Mutating an antibody Fv against a bacterial phosphatase-like domain

The target was the bacterial beta-lactamase hydrolase-like protein phosphatase-like domain-containing protein: MMSDAFSAIHNYRAVDDRLGTSGQPTEAQLADVARAGFMTVINLALHDDPRYSLADEAGTVRSLGLDYVHIPVQFVAPKQSELLAFFDAMDARTEEKVWMHCAANYRVTVFLGLYRMVRQGWPRERAFELMDGLWKPNDVWAAFIEEALAKKPSP

The starting heavy and light chains, each numbered sequentially, were: VH: QVQLVQSGAEVKKPGASVKLSCKASGYTSGIEVIHWVRQAPGQSLEWLGWITLLLGNTQYSQKFQDRVTITRDTSARTSYMELSSLRSGDTAVYFCARELGDDVSGYIDYWGKGTLVTVSS VL: DIQMTQSPDSLAVSLGERATINCKSSQSVLRESVNINLLAWYQQKPGQPPKVLIYWASNRASGVPDRFSASGSGTDFTLTISSLQAADVAVYYCHQDLLGRITFGQGTKVEIK

Predicted complex (target, then binder):
């Protein structure tokens, strides 16, 4: 139903009725996200290069009445503290519709996959299924995943 | 494999406009940015601007910003570049070039073959 | 905008010898948020479009022979052809794309001596 409305959003991957994931939406597409009842946008992109970002996404999202959470994650050097901030943002919003994006949905698929394993107890083979047909982690991201899984993060 | 197919050669008179096209095809795993770069005979490369095919964001060279308009058709993966108020100094080969990446990595990995635009009285 | 100055403008080198091309930017081309020098080197043969050799200052693009190498950071960059071959006769350009505002060096013509 709503997946057809979002299919044009870059690298869109539906999760369920509550969660949506994608690469960078346009301003018009963020309006569609708002009309669909999403209450929060979490952005993991750096947003410091005009080739890959909106001019004022925070302003756009807030003008639509949505909460905006920006956790800038360096693609070449993701940090465990950024992952924990994402976990906290998700834990605070278990009952609302949340849209998560970065530039290409690469960072999001890893962060959400780790959230599923660490906080929700999903098996590994399901946790990262959003990556199928989208990308495979490079050495940096593979190491980041293993580091996160080797730690015993507490809530 | 990535291909950038550009429109054919153009001959124009001073004062006219020209609109060139560049269609991308092949695999993509990131955000496509199409750059427009020209090269006058015997001269170095000169950047005109870029557009993101997905977002429609543009940035223009300061030298050309009053005369260049870059647009796109996202569904066709095609960029268009229009240069107005042509003068003889605009005679050049106009290349499109693709950058594929995300906000942390990108570089121009493929160039089109170029379109010759000749401006003569 | 960031100006890119190459030296020399032309270079004649005997087959099998080392060719060195320098590129200097008027400002740092380091994108601090990702710690990458956004500098690339291109080869252009007559009648052909440019072809990428090096990206991010030192990374060799796919299919580029290992006789091509590059180094540098900040404002000073070097392209080296360790053993010049006939196929390497071309014009070489450096290019920066910090935050997408692209500028090219003026080019260096490499010829066989």
């Amino acid at each position: 139903m709503m997946s057809d409305a979002f299919s044009a959003i870059h690298n869109y991957r539906a999760v369920d009725d509550r969660l949506g994931t994608s690469g960078q939406p346009t301003e018009a597409q963020l309006a569609d996200v708002a009309r669909a009842g999403f209450m929060t946008v979490i952005n993991l992109a750096l947003h410091d290069d005009p080739r890959y970002s909106l001019a004022d996404e925070a302003g756009t999202v807030r003008s639509l009445g949505l909460d905006y959470v920006h956790i800038p994650v360096q693609f070449v050097a993701p940090k465990q503290s950024e992952l924990l901030a994402f976990f906290d943002a998700m834990d605070a919003r278990t009952e609302e519709k949340v849209w998560m994006h970065c530039a290409a949905n690469y960072r999001v698929t890893v962060f959400l996959g780790l959230y599923r394993m660490v906080r929700q107890g999903w098996p590994r083979e399901r946790a990262f299924e959003l990556m199928d047909g989208l990308w495979k982690p490079n050495d940096v991201w593979a190491a980041f995943i293993e580091e996160a899984l080797a730690k015993k993060p507490s809530p | 494999q990535v291909q950038l197919v550009q429109s054919g050669a153009e001959v124009k008179k001073p004062g006219a406009s020209v609109k060139l096209s560049c269609k991308a095809s092949g695999y993509t795993s990131g955000i496509e940015v199409i750059h427009w770069v020209r090269q006058a005979p015997g001269q170095s490369l000169e950047w005109l601007g870029w557009i993101t095919l997905l977002l429609g964001n543009t940035q223009y060279s300061q030298k050309f910003q009053d005369r260049v308009t870059i647009t796109r058709d996202t569904s066709a993966r095609t960029s268009y570049m229009e240069l107005s108020s042509l003068r003889s100094g605009d005679t050049a080969v106009y290349f499109c070039a693709r950058e594929l990446g995300d906000d942390v990595s990108g570089y121009i990995d493929y160039w089109g073959k170029g379109t010759l635009v000749t401006v003569s009285s | 905008d960031i100006q890119m100055t190459q030296s020399p403008d032309s270079l004649a080198v005997s087959l099998g010898e080392r060719a060195t091309i320098n590129c200097k930017s008027s400002q740092s081309v380091l994108r601090e948020s990702v710690n990458i020098n956004l500098l690339a080197w291109y080869q252009q043969k007559p009648g052909q479009p440019p072809k990428v050799l090096i990206y991010w200052a030192s990374n060799r693009a796919s299919g580029v022979p290992d006789r091509f190498s590059a180094s540098g950071s900040g404002t000073d960059f070097t392209l080296t052809i360790s053993s010049l071959q006939a196929a390497d006769v071309a014009v070489y350009y450096c290019h920066q794309d910090l935050l997408g505002r692209i500028t090219f060096g003026q080019g260096t013509k490499v010829e066989i001596k």

Nothing here rests on measured binding; every structure and outcome was predicted.

We began with heavy I31Y, light R31I and light G100D. Heavy I31 had rested against target H10, Y52 and A103, light R31 had formed salt bridges with target D48 and D49, and G100 had grazed target R51. The result was predicted to be a far poorer binder. No reliable pose emerged, so crowding by tyrosine and the lost charge pairs were only suspects.

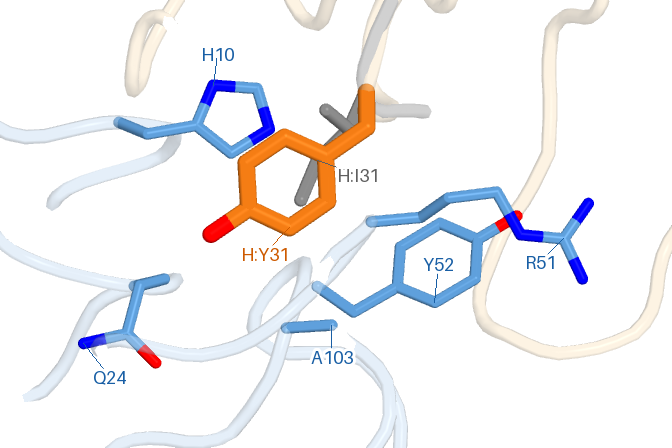
Heavy I31Y near target H10, Y52 and A103, with the old side chain gray, the new one orange and target residues blue. These views use one predicted model apiece and draw its polar contacts as dashes; the text goes by what most predictions agree on, which may be fewer bonds.

Step two combined heavy S29T and L54Y with light G100P. S29 had made a backbone hydrogen bond to target Y106, L54 had leaned on target H10, and G100 had skimmed R51. The modelled interface was about as good as that of the parent sequence, which we kept. Tyrosine added a hydrogen bond to the target H10 backbone, but threonine lost the bond to Y106 and proline had no lasting contact. Gains and losses may have cancelled.

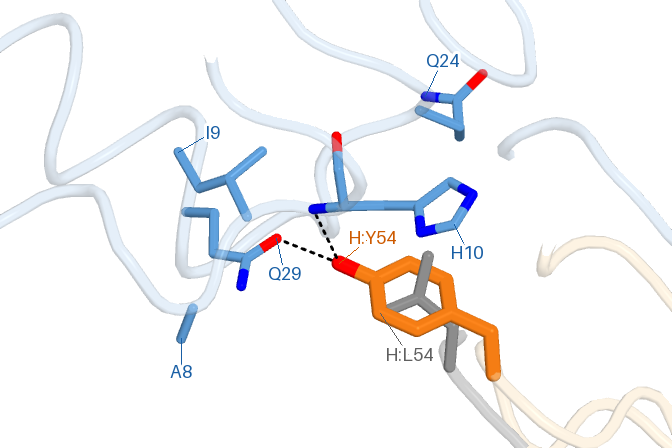
Heavy L54Y beside target H10 and Q24.

Next came heavy I31V, W50P and T52D. I31 had touched target H10, Y52 and A103, W50 had covered target P50 and R51, and T52 had also met R51. Predicted engagement was impaired. Valine kept only A103, proline fell out of contact, and aspartate hardly reached R51 or Y52. Lost packing was the likely cost, and a nearby negative charge did not repay it.

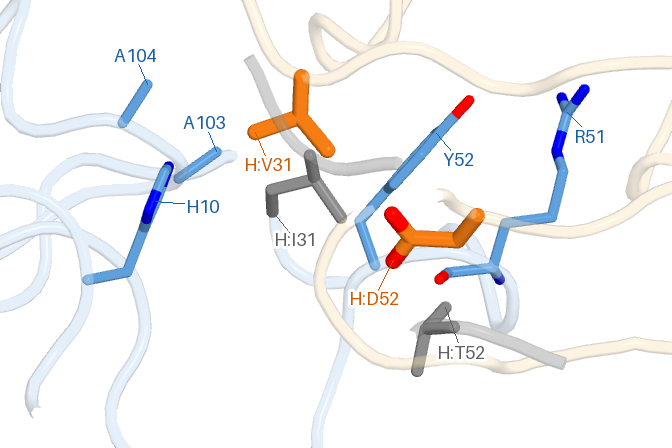
Heavy I31V and T52D with target H10, R51, Y52 and A103.

Step four tried heavy S29D and T52E, replacing the residues that bonded to target Y106 and lay against target R51. The computed interaction was weaker. Both acids merely brushed those partners. Burying a carboxylate costs it its water, and neither found a salt bridge in return.

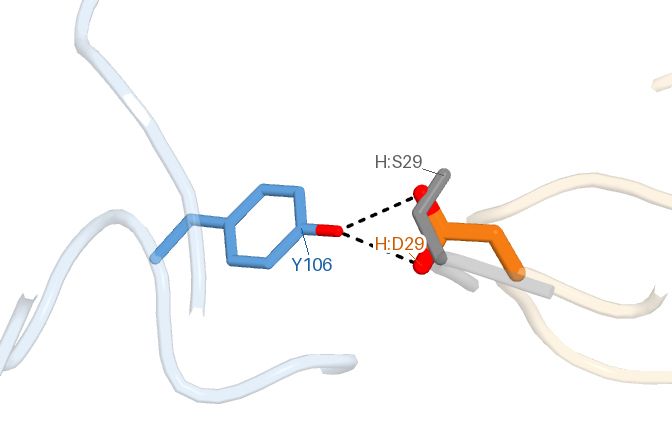
Heavy S29D beside target Y106.

Step five paired heavy S29V with heavy D103R. Serine had its bond to target Y106, while aspartate had touched target A45, L46 and Y52, bonded to the L46 backbone and paired with R107. We got a poorer predicted binder. Valine lay against Y106, and arginine against target F75 and Y106. The charge reversal removed the R107 salt bridge, a plausible cause, although the light chain also lost its bonds to target D48.

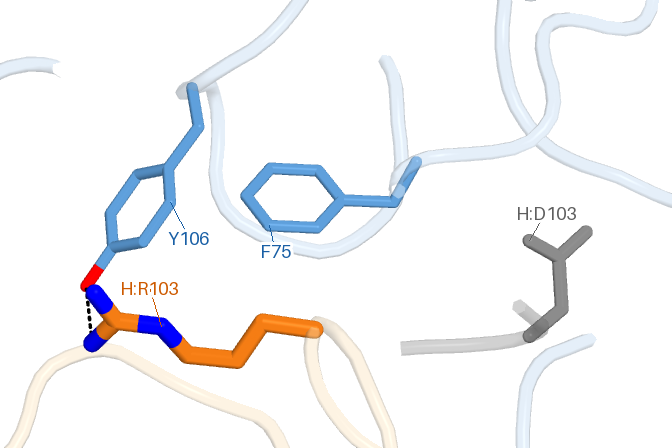
Heavy D103R near target F75 and Y106, with the old binder laid onto the new pose.

Step six brought heavy D102V, heavy V104P and light V34S. D102 had hovered by target Y52, F75, A103, Y106 and R107, V104 had rested on F75, and V34 had skimmed target L46, Q74 and V76. The modelled interface was better, and this became the parent sequence. V102 settled against F75 and Y106 and made a backbone hydrogen bond to R107, P104 met target D49 and Y52, and S34 only grazed Q74. Neighbouring bonds shifted too, with heavy S29 now bonding to target H10. Valine probably suited the aromatic patch, and proline may have stiffened the loop, but neither was tested alone.

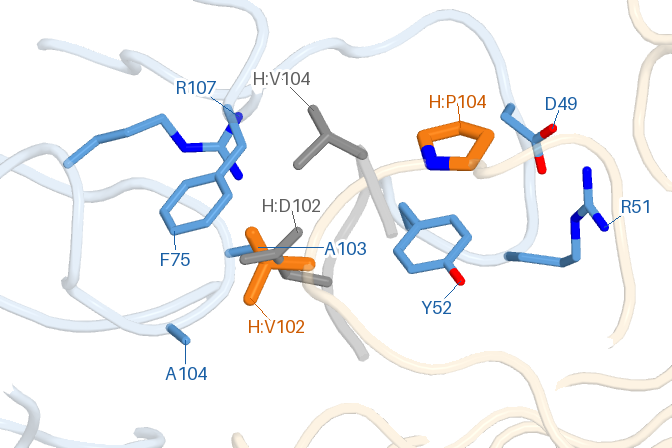
Heavy D102V and V104P among target D49, Y52, F75 and R107.

We then tried heavy V33I and light S33H. Valine had sat against target R51 and Y52, and serine had hydrogen-bonded to target D48. Engagement was predicted to be severely impaired. Isoleucine kept only R51, histidine lost the D48 bond, and heavy E99 lost its bond to Y52. Both side chains had grown, which suggested limited room, though the contacts hardly explained so large a drop.

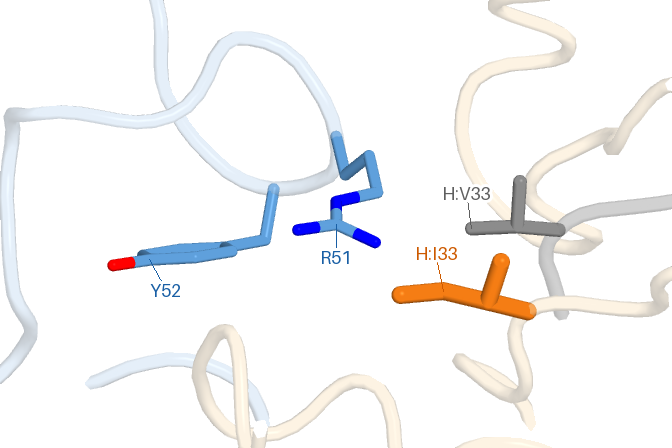
Heavy V33I next to target R51 and Y52.

Step eight combined heavy W50D, heavy D103F and light D97W. W50 had covered target P50 and R51, D103 had touched target L46, Y52 and F75 and paired with R107, and D97 had held R51 through a salt bridge and a backbone bond. The predicted interaction was much weaker. The complex could not be placed with confidence, perhaps because two charge pairs and a broad aromatic surface went at once.

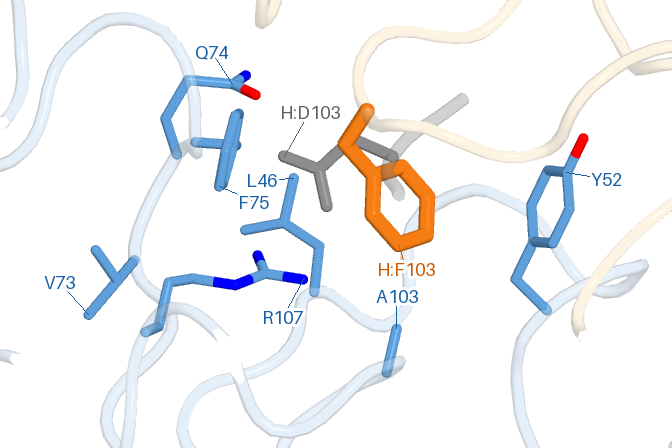
Heavy D103F with target L46, Y52, F75 and R107.

In step nine we made heavy T52G, light I36A and light D97R. T52 had rested on target R51, D97 had paired with it, and I36 had brushed target Q74. The model made this a poorer binder. Glycine and alanine lost contact, arginine only skimmed target P50, and the pose shifted. Heavy W50 lost its packing on R51 and heavy E99 its salt bridge, consistent with a positive charge being unwelcome beside that arginine.

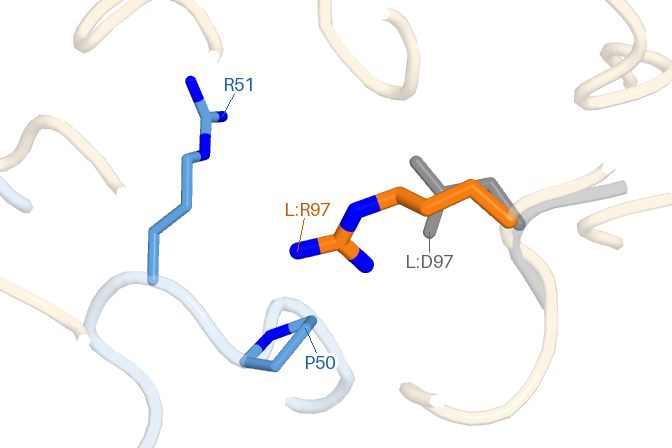
Light D97R near target P50 and R51.

Step ten joined heavy S29T to light D97A. Serine had bonded to target H10 and touched target Y106, and aspartate had its two links to target R51. The predicted interface was roughly equal to that of the parent sequence, which stayed. Threonine kept the H10 bond, and alanine kept the backbone bond to R51. Apparently this salt bridge was dispensable when a small residue took its place.

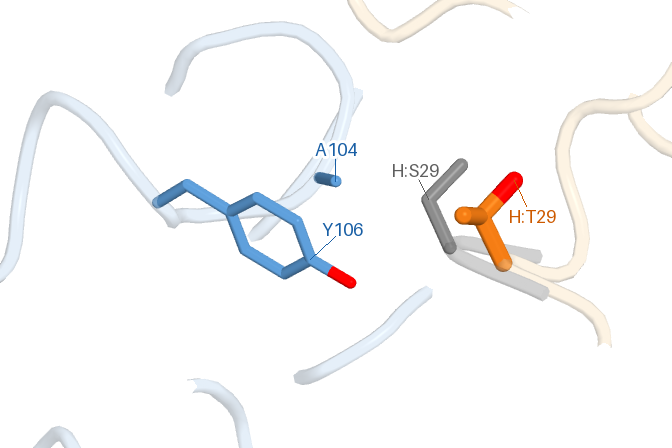
Heavy S29T near target A104 and Y106.

Step eleven tested light D97Q and G100Y. D97 had gripped target R51, while G100 had only approached target D49 and R51. Modelled engagement was greatly impaired. Glutamine lost both links to R51, and tyrosine pressed against target D49 and P50. Light R31 came close to the like-charged R51, and heavy V102 lost its bond to target R107. Since alanine had been tolerated at light 97, added bulk at either position seemed likelier to blame than lost charge.

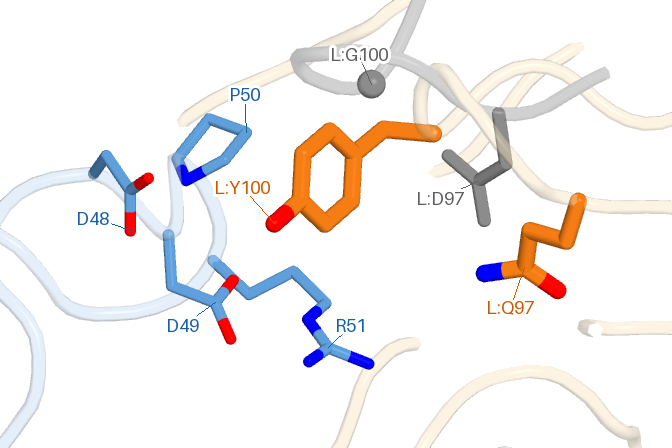
Light G100Y and D97Q around target D49, P50 and R51.

Step twelve made heavy T28S and light S34T, where the old residues had faint contacts with target Y106 and Q74, respectively. The computed interaction was stronger, giving a new parent sequence. S28 made no lasting contact, while T34 lay against Q74. Its extra methyl group may have filled a gap, though the pairing left the credit uncertain.

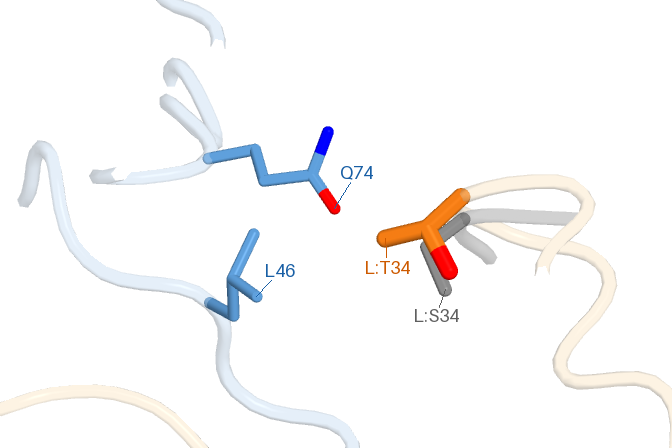
Light S34T beside target L46 and Q74.

Step thirteen combined heavy G30A and light D97N. Glycine had grazed target H10, and aspartate had formed a salt bridge with target R51. This was predicted to be a better binder and became the parent sequence. A30 made a backbone hydrogen bond to target Y106, N97 hydrogen-bonded to R51, and light L98 added a backbone bond to R51. Alanine may have steadied its loop, while asparagine offered a polar partner of about the same size as aspartate.

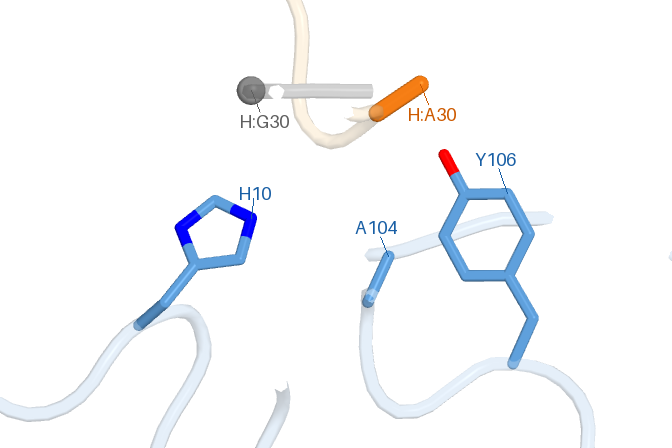
Heavy G30A near target H10, A104 and Y106.

Step fourteen tried heavy S29L and V102L. By now S29 was hydrogen-bonding to target H10, N11, Y106 and L134, while V102 touched target F75 and Y106 and bonded to R107. The modelled interface was far worse. L102 kept the contacts of valine, but L29 lost the whole network and merely brushed Y106. That pointed to position 29, where leucine was larger and had no hydroxyl.

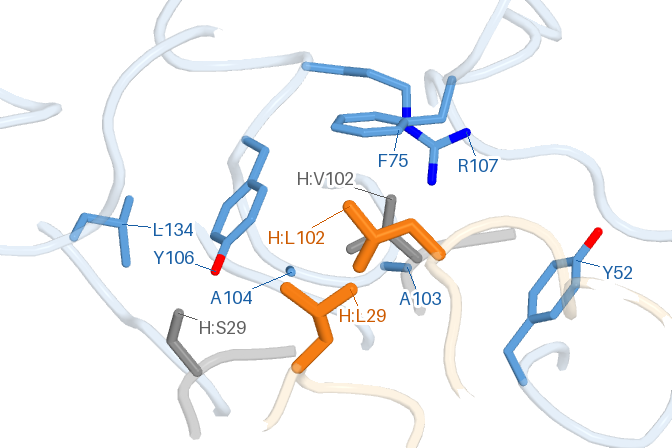
Heavy V102L and S29L with target F75, Y106, R107 and L134.

The best design came from step thirteen and was predicted to bind far better than the start, with a confidently modelled interface. It carried heavy T28S, G30A, D102V and V104P, and light V34T and D97N: VH: QVQLVQSGAEVKKPGASVKLSCKASGYSSAIEVIHWVRQAPGQSLEWLGWITLLLGNTQYSQKFQDRVTITRDTSARTSYMELSSLRSGDTAVYFCARELGVDPSGYIDYWGKGTLVTVSS VL: DIQMTQSPDSLAVSLGERATINCKSSQSVLRESTNINLLAWYQQKPGQPPKVLIYWASNRASGVPDRFSASGSGTDFTLTISSLQAADVAVYYCHQNLLGRITFGQGTKVEIK

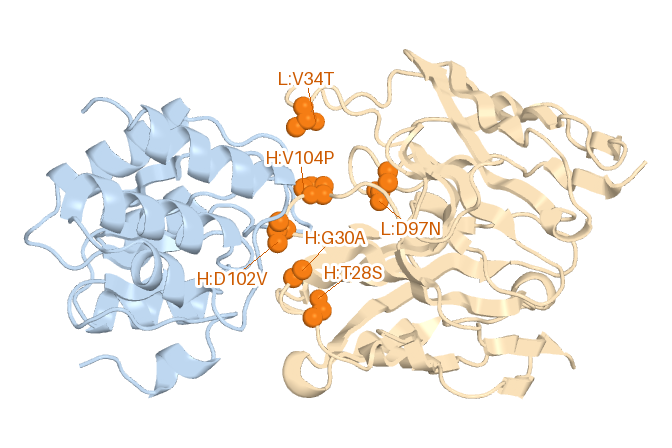
The whole final complex, with the target pale blue, the binder pale orange and side chains that differ from the start as orange spheres.

So what did the predictions favor? Around target P50, R51 and Y52, they favored close packing from heavy I31, V33, W50, T52 and P104, with heavy E99 supplying a salt bridge and a compact residue such as asparagine at light 97. At target F75, Y106 and R107, they favored hydrophobic heavy V102 beside acidic D103. Near target H10 and Y106, they favored a small hydroxyl residue at heavy 29 followed by alanine, and at target Q74 and V76, threonine at light 34.

They disfavored designs with bulky or positive residues at light 97, tyrosine or aspartate at light 100, acids or glycine at heavy 52, larger residues at position 33 of both chains, or replacements for heavy W50 and D103. Because mutations always came in groups, each single-position preference remained an inference.